Tuning a nanobody against a Bacteroides YdhG-like protein

The starting design is a nanobody that rests all three of its binding loops, the CDRs, on a YdhG-like domain-containing protein from an unclassified Bacteroides.

Target: MNDDPKVIEYINAAQSHQKEIMLTIRKMIFELVPDVGEAIKWGTPVYSRIKNICYMAAFKKHVTFAFYNGQMLKDPDGILEGTGKMMKHIKFKKIEDVDQEQIKKWILEGFYV

Starting nanobody: QVQLVESGGGLVQAGGSLRLSCAASESDDDIYLIGWFRQAPGPEREFVATIGWYIGITYYRNSVKGRFTISRDNAKNTVYLQMNNMKPEDTAVYYCAAALNPLMFFSSDYNYWGQGTQVTVSS

Residues are numbered sequentially along each chain, not by an antibody scheme. All structures and binding outcomes here come from computation, not experiment.

In CDR1, binder Y32 lies against target G43, A57 and F59 and hydrogen-bonds to target Y10 and the G43 backbone, while binder D30 forms a salt bridge with target K91. In CDR2, binder Y54 and I55 settle around target A14 and A58. In CDR3, binder P102 meets target T44 and Y55, and binder M104 leans on target W42. Each step changes the best binder so far, called the baseline.

1. Q: What does I31T/Y54V/I55L/P102F do? A: It gives a far poorer predicted binder, with no reliable pose. In the baseline, binder Y54 spans target A14, Q15 and A58 through K60, and hydrogen-bonds to the Q15 backbone. Valine probably cannot cover that surface, though the other changes may also contribute.

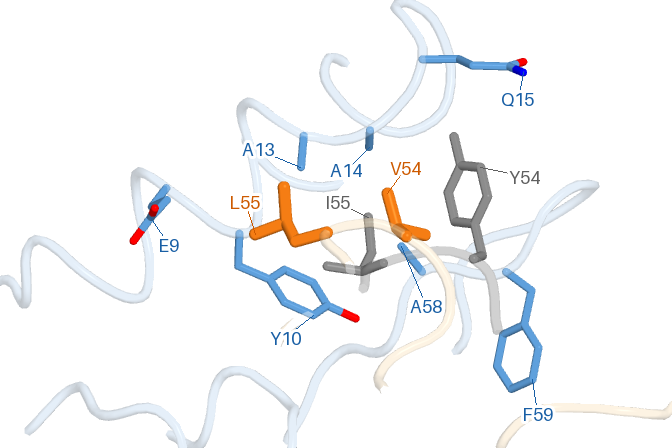
Y54V/I55L is overlaid on the baseline pose near target Y10, A14 and A58, with old side chains gray, new ones orange and target residues blue. Each close-up shows one of several predicted models, with close polar atoms joined by dashes; the text goes by what most predictions agree on, which may be fewer bonds.

2. Q: How does Y32M/M104F fare? A: The calculation strongly disfavors it and cannot place the binder with confidence. Methionine lacks the ring and hydroxyl that binder Y32 offers target Y10 and G43, while phenylalanine puts a rigid ring beside target W42. Either could be responsible.

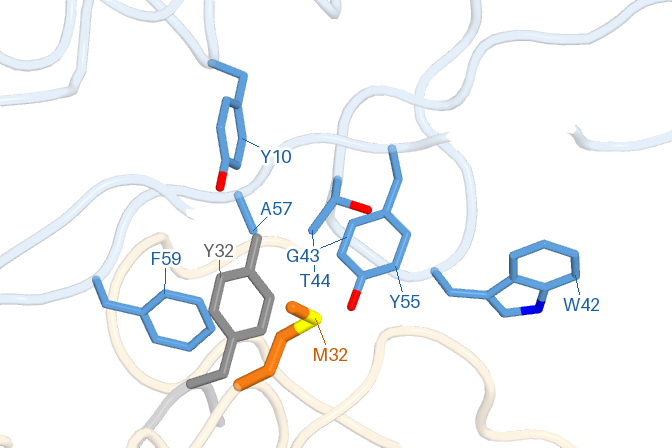
Y32M is shown among target Y10, G43, A57 and F59.

3. Q: What about P102I/F105L in CDR3? A: This is a much poorer predicted binder, and its placement is uncertain. Binder P102 sits against target T44 and Y55 in the baseline, whereas binder F105 only grazes target W42. Proline restricts the backbone, so replacing it may alter both the contact and the loop's shape.

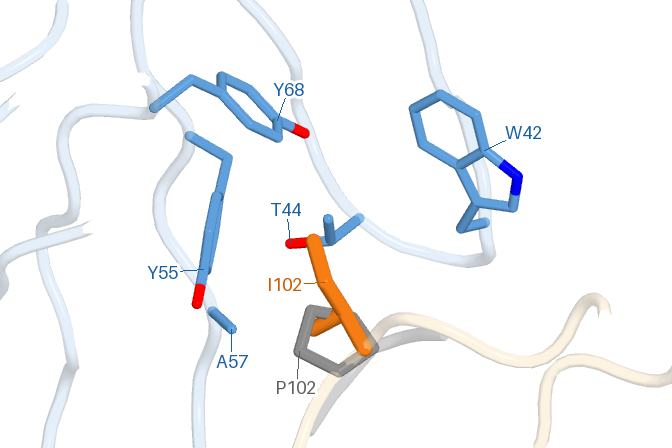
P102I is shown beside target T44, Y55 and A57.

4. Q: What happens with I31V/L103G? A: The calculation favors it, and it becomes the baseline. Binder L103 has no lasting target contact, but G103 makes a backbone-to-backbone hydrogen bond with target W42. Glycine's flexibility may let the loop approach more closely. Binder position 31 brushes target F59 before and after, although the changes are not tested separately.

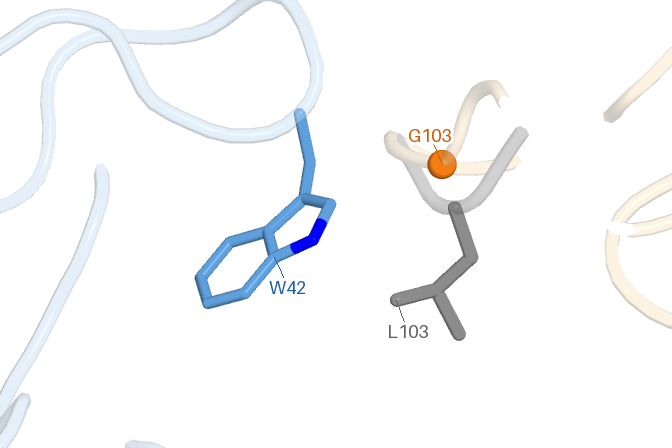
L103G is shown next to target W42.

5. Q: How does Y54G/I55N/P102T/G103Q compare? A: It is heavily disfavored by the calculation, and no dependable pose emerges. It removes the Y54 ring, makes binder position 55 polar where it meets target Y10, A13, A14 and A58, and replaces CDR3's proline and glycine. Both nonpolar contact and loop shape plausibly suffer.

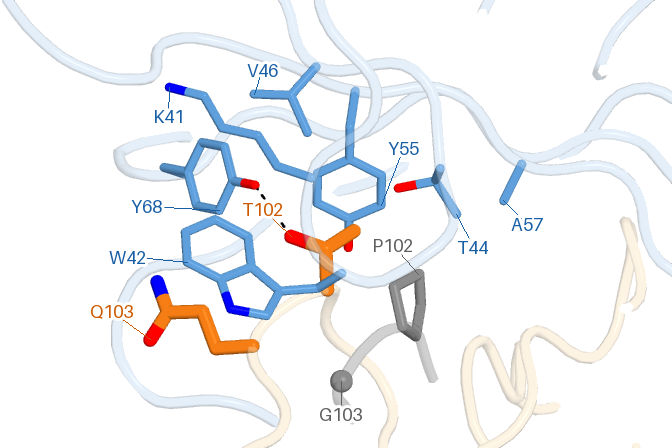
P102T/G103Q is shown near target W42, T44 and Y55.

6. Q: What comes of D29E/D30L/Y59D/L100F? A: The result is a far poorer predicted binder with no settled pose. In this baseline, binder D29, D30 and L100 only skim the area around target F59, while binder Y59 lies on target G43. Trading that ring for a charge may be costly, but the cause is not isolated.

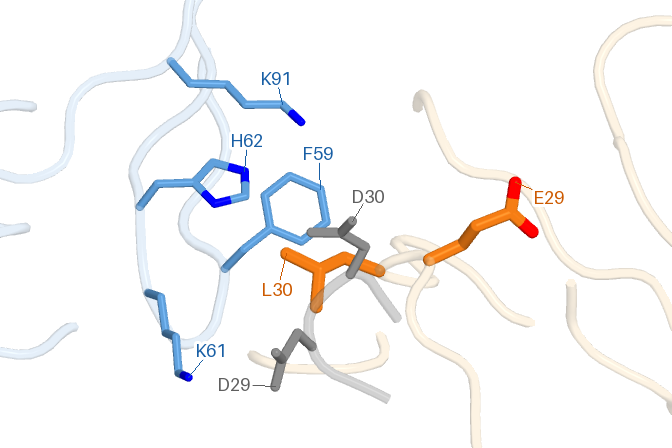
D29E/D30L is shown near target F59, K61, H62 and K91.

7. Q: What is the effect of D28T/I57M/N101R/M104P? A: It is a better predicted binder, and all four changes carry forward. Binder I57 only grazes target G43 by now, whereas M57 rests on target Y10. Binder R101 newly brushes target Y55 and M87, and binder T28 makes no lasting contact. Binder P104 keeps the contact with target W42 and F105 joins it, though G103 loses its hydrogen bond. Binder Y32 gains a hydrogen bond to target T44, and binder P102 reaches target A57. The added proline may hold CDR3 in a better-fitting shape, but the credit belongs to the set.

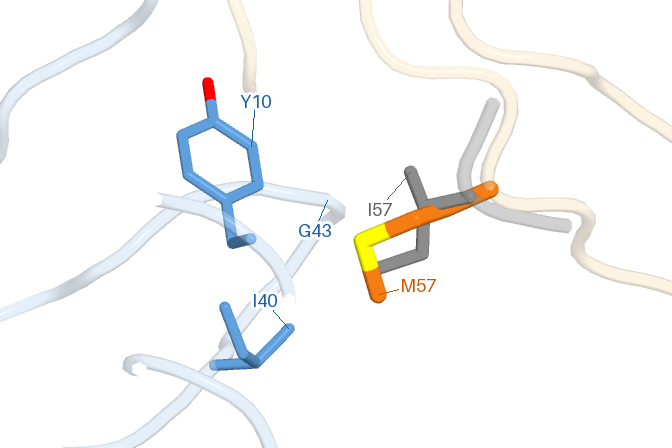
I57M is shown with target Y10, I40 and G43.

8. Q: Where does D30L/I55V lead? A: The calculation strongly disfavors it and leaves the pose unresolved. Valine is a carbon smaller than isoleucine and may underfill the patch at target Y10, A13, A14 and A58. D30L also removes a negative charge near target K91, which could matter despite their faint contact.

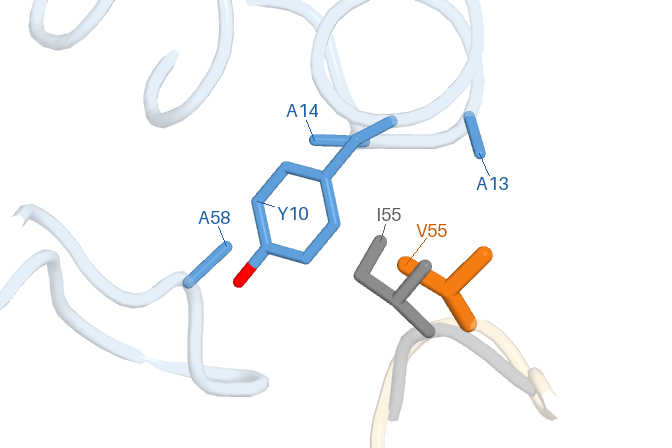
I55V is overlaid on the baseline pose beside target Y10, A13, A14 and A58.

9. Q: What about D29E/D30Y/V31L/P104W? A: It is a much poorer predicted binder, without a trustworthy pose. Binder D29 now forms a salt bridge with target K61, and glutamate keeps the charge but alters its reach. Every change adds size, including tryptophan opposite target W42, so crowding is a possible explanation.

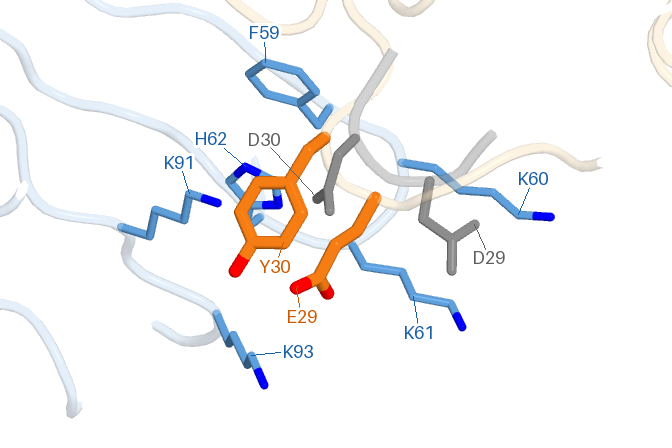
D29E/D30Y is overlaid on the baseline pose near target K61, H62 and K91.

10. Q: How does D29Y/D30E/R101K/P102E fare? A: It is sharply disfavored by the calculation, which finds no convincing placement. The binder gives up the charge that pairs with target K61 and gains one where P102 meets the uncharged target T44, Y55 and A57. Burying glutamate there would probably be expensive.

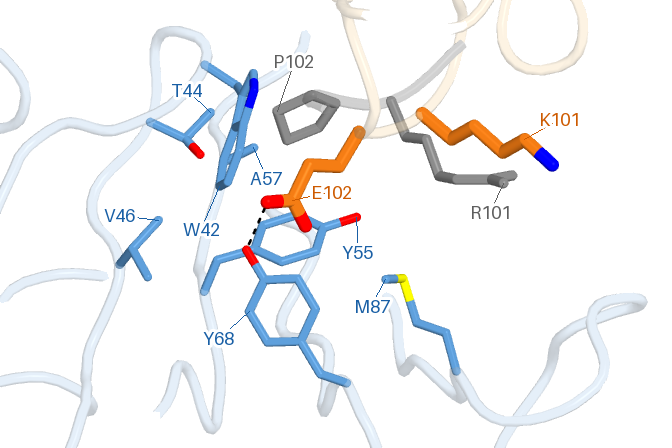
R101K/P102E is shown near target T44, Y55, A57 and M87.

11. Q: What does D29F/V31A/Y32H/G103F do? A: It yields a far poorer predicted binder of uncertain orientation. Histidine is shorter than binder Y32 and may miss its hydrogen bonds to target Y10, G43 and T44. Phenylalanine cannot form the salt bridge at binder position 29 and may restrict the loop at 103.

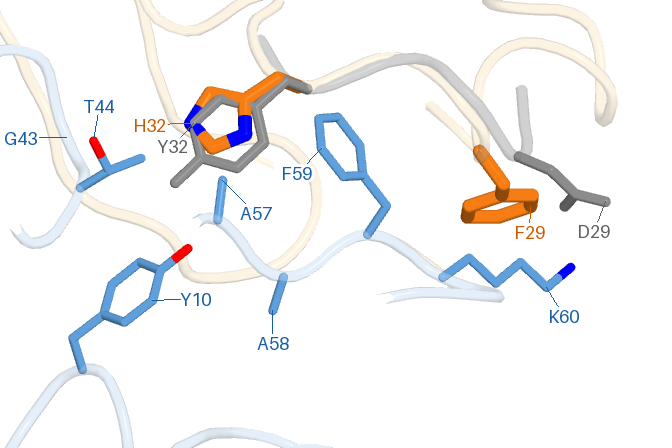
D29F/Y32H is shown with target Y10, T44, F59 and K60.

12. Q: What happens with M57G/D109E? A: The calculation favors the pair, making it the new baseline. Binder position 57 loses its contact with target Y10, and binder position 109 has no stable contact either way. Elsewhere, binder Y54 leaves target A14 but adds hydrogen bonds to target Q15 and Q18, and binder Y32 settles against target T44. Glycine may let CDR2 adjust, though a contribution from D109E cannot be excluded.

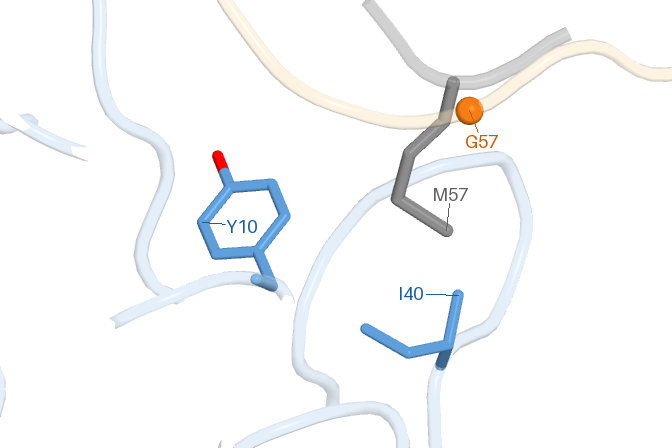
M57G is shown beside target Y10 and I40.

13. Q: How does Y32E/I55V/Y59Q/P104L compare? A: It is a much poorer predicted binder, and no clear pose is found. Every change alters a contacting residue. Glutamate puts a charge where the binder's Y32 ring meets target G43, T44, A57 and F59, a likely mismatch, while the others may disturb the fit at target Y10, G43 and W42.

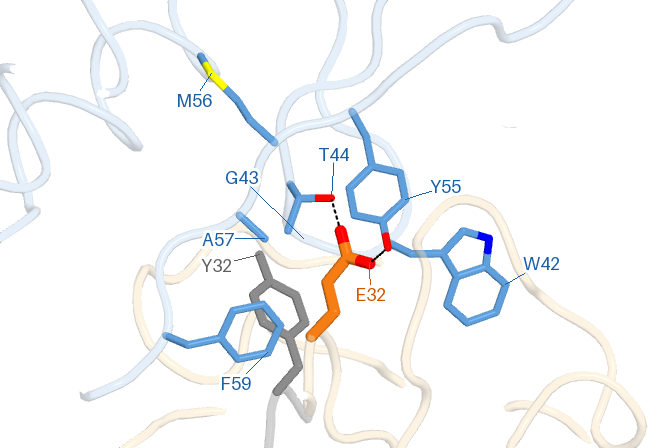
Y32E is shown among target G43, T44, A57 and F59.

14. Q: What comes of L33D/P104H? A: The calculation strongly disfavors it. Binder H104 still lies against target W42, and binder position 33 loses only a glancing contact with that tryptophan. The contacts do not explain so large a drop. The new charge or the missing proline might unsettle the binder's own loops.

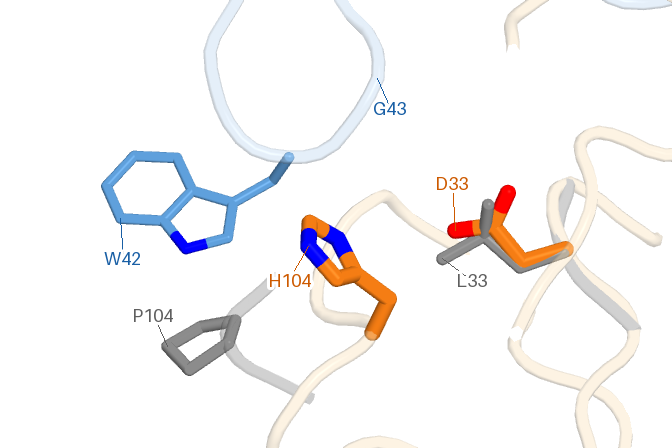
L33D/P104H is shown near target W42 and G43, with the baseline binder overlaid on the new pose.

15. Q: What is the effect of Y54G/P104A? A: It makes a far poorer predicted binder. Binder G54 loses the hydrogen bonds to target Q15 and Q18 and only skims target A58, F59 and K60. Binder A104 has no lasting hold on target W42, and binder Y32 fits less closely against target T44. A new contact between binder W53 and target K60 apparently cannot offset these losses.

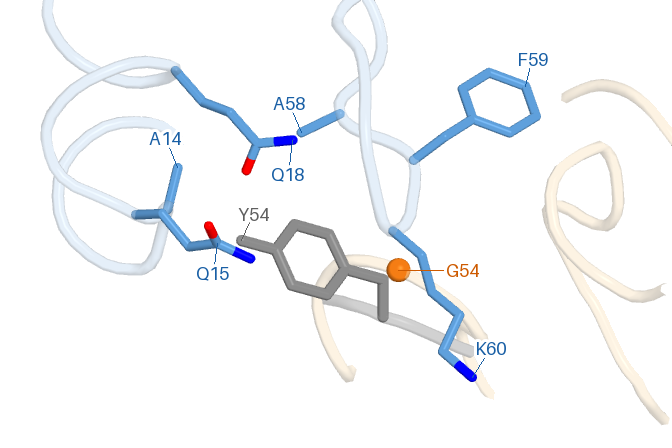
Y54G is shown with target Q15, Q18, A58, F59 and K60.

16. Q: What about Y32F/Y54T/G56F/P102Y? A: It is heavily disfavored by the calculation, with no reliable pose. Binder position 32 keeps its ring but loses the hydroxyl, and threonine at 54 probably cannot reach as far toward target Q15 and Q18. Added bulk at binder positions 56 and 102 may also interfere.

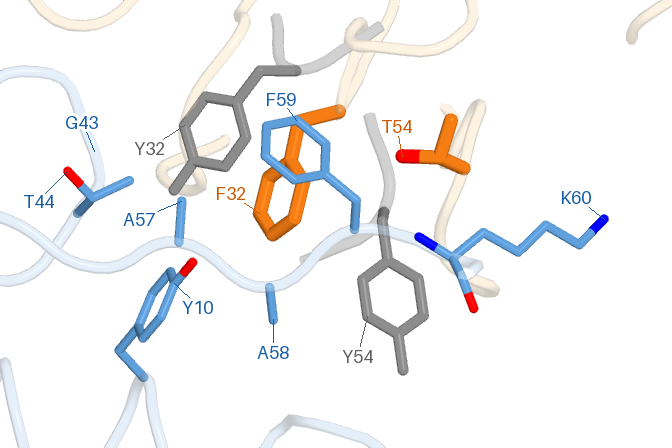
Y32F/Y54T is shown near target Y10, T44, F59 and K60.

The best design comes from step 12. It carries D28T/I31V/I57G/N101R/L103G/M104P/D109E and is a far better predicted binder than the start, with a confidently modelled interface.

Final nanobody: QVQLVESGGGLVQAGGSLRLSCAASESTDDVYLIGWFRQAPGPEREFVATIGWYIGGTYYRNSVKGRFTISRDNAKNTVYLQMNNMKPEDTAVYYCAAALRPGPFFSSEYNYWGQGTQVTVSS

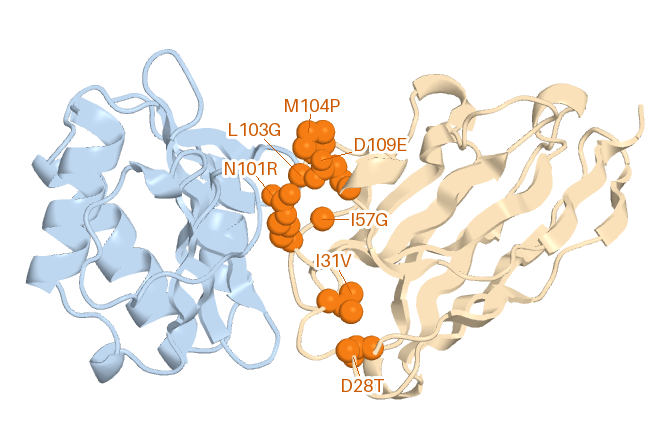
The final complex is shown with the target pale blue, the binder pale orange and side chains that differ from the start as orange spheres.

Against this target, the predictions favor tyrosines at binder positions 32 and 54, combining broad ring contact with hydrogen bonds. Y32 bonds to target Y10, G43 and T44, and Y54 to target Q15 and Q18. Nonpolar binder I55 covers the alanine-rich patch beside target Y10, binder Y59 lies on target G43, and acidic binder D29 pairs with target K61.

In CDR3, the favored design sets binder P102 against target T44, Y55 and A57, binder P104 and F105 against target W42, and binder R101 against target M87. Glycines at binder positions 57 and 103 each arrive in a favored pair, suggesting that backbone freedom can be worth more there than a side chain.

Because changes always come in groups, single positions are judged by inference. Still, every variant that replaces binder D29, D30, Y32, Y54, I55, Y59 or P102 is strongly disfavored. The predictions favor keeping these residues and avoiding smaller side chains at the tyrosines, new charges on uncharged contact surfaces and extra bulk at the CDR3 prolines.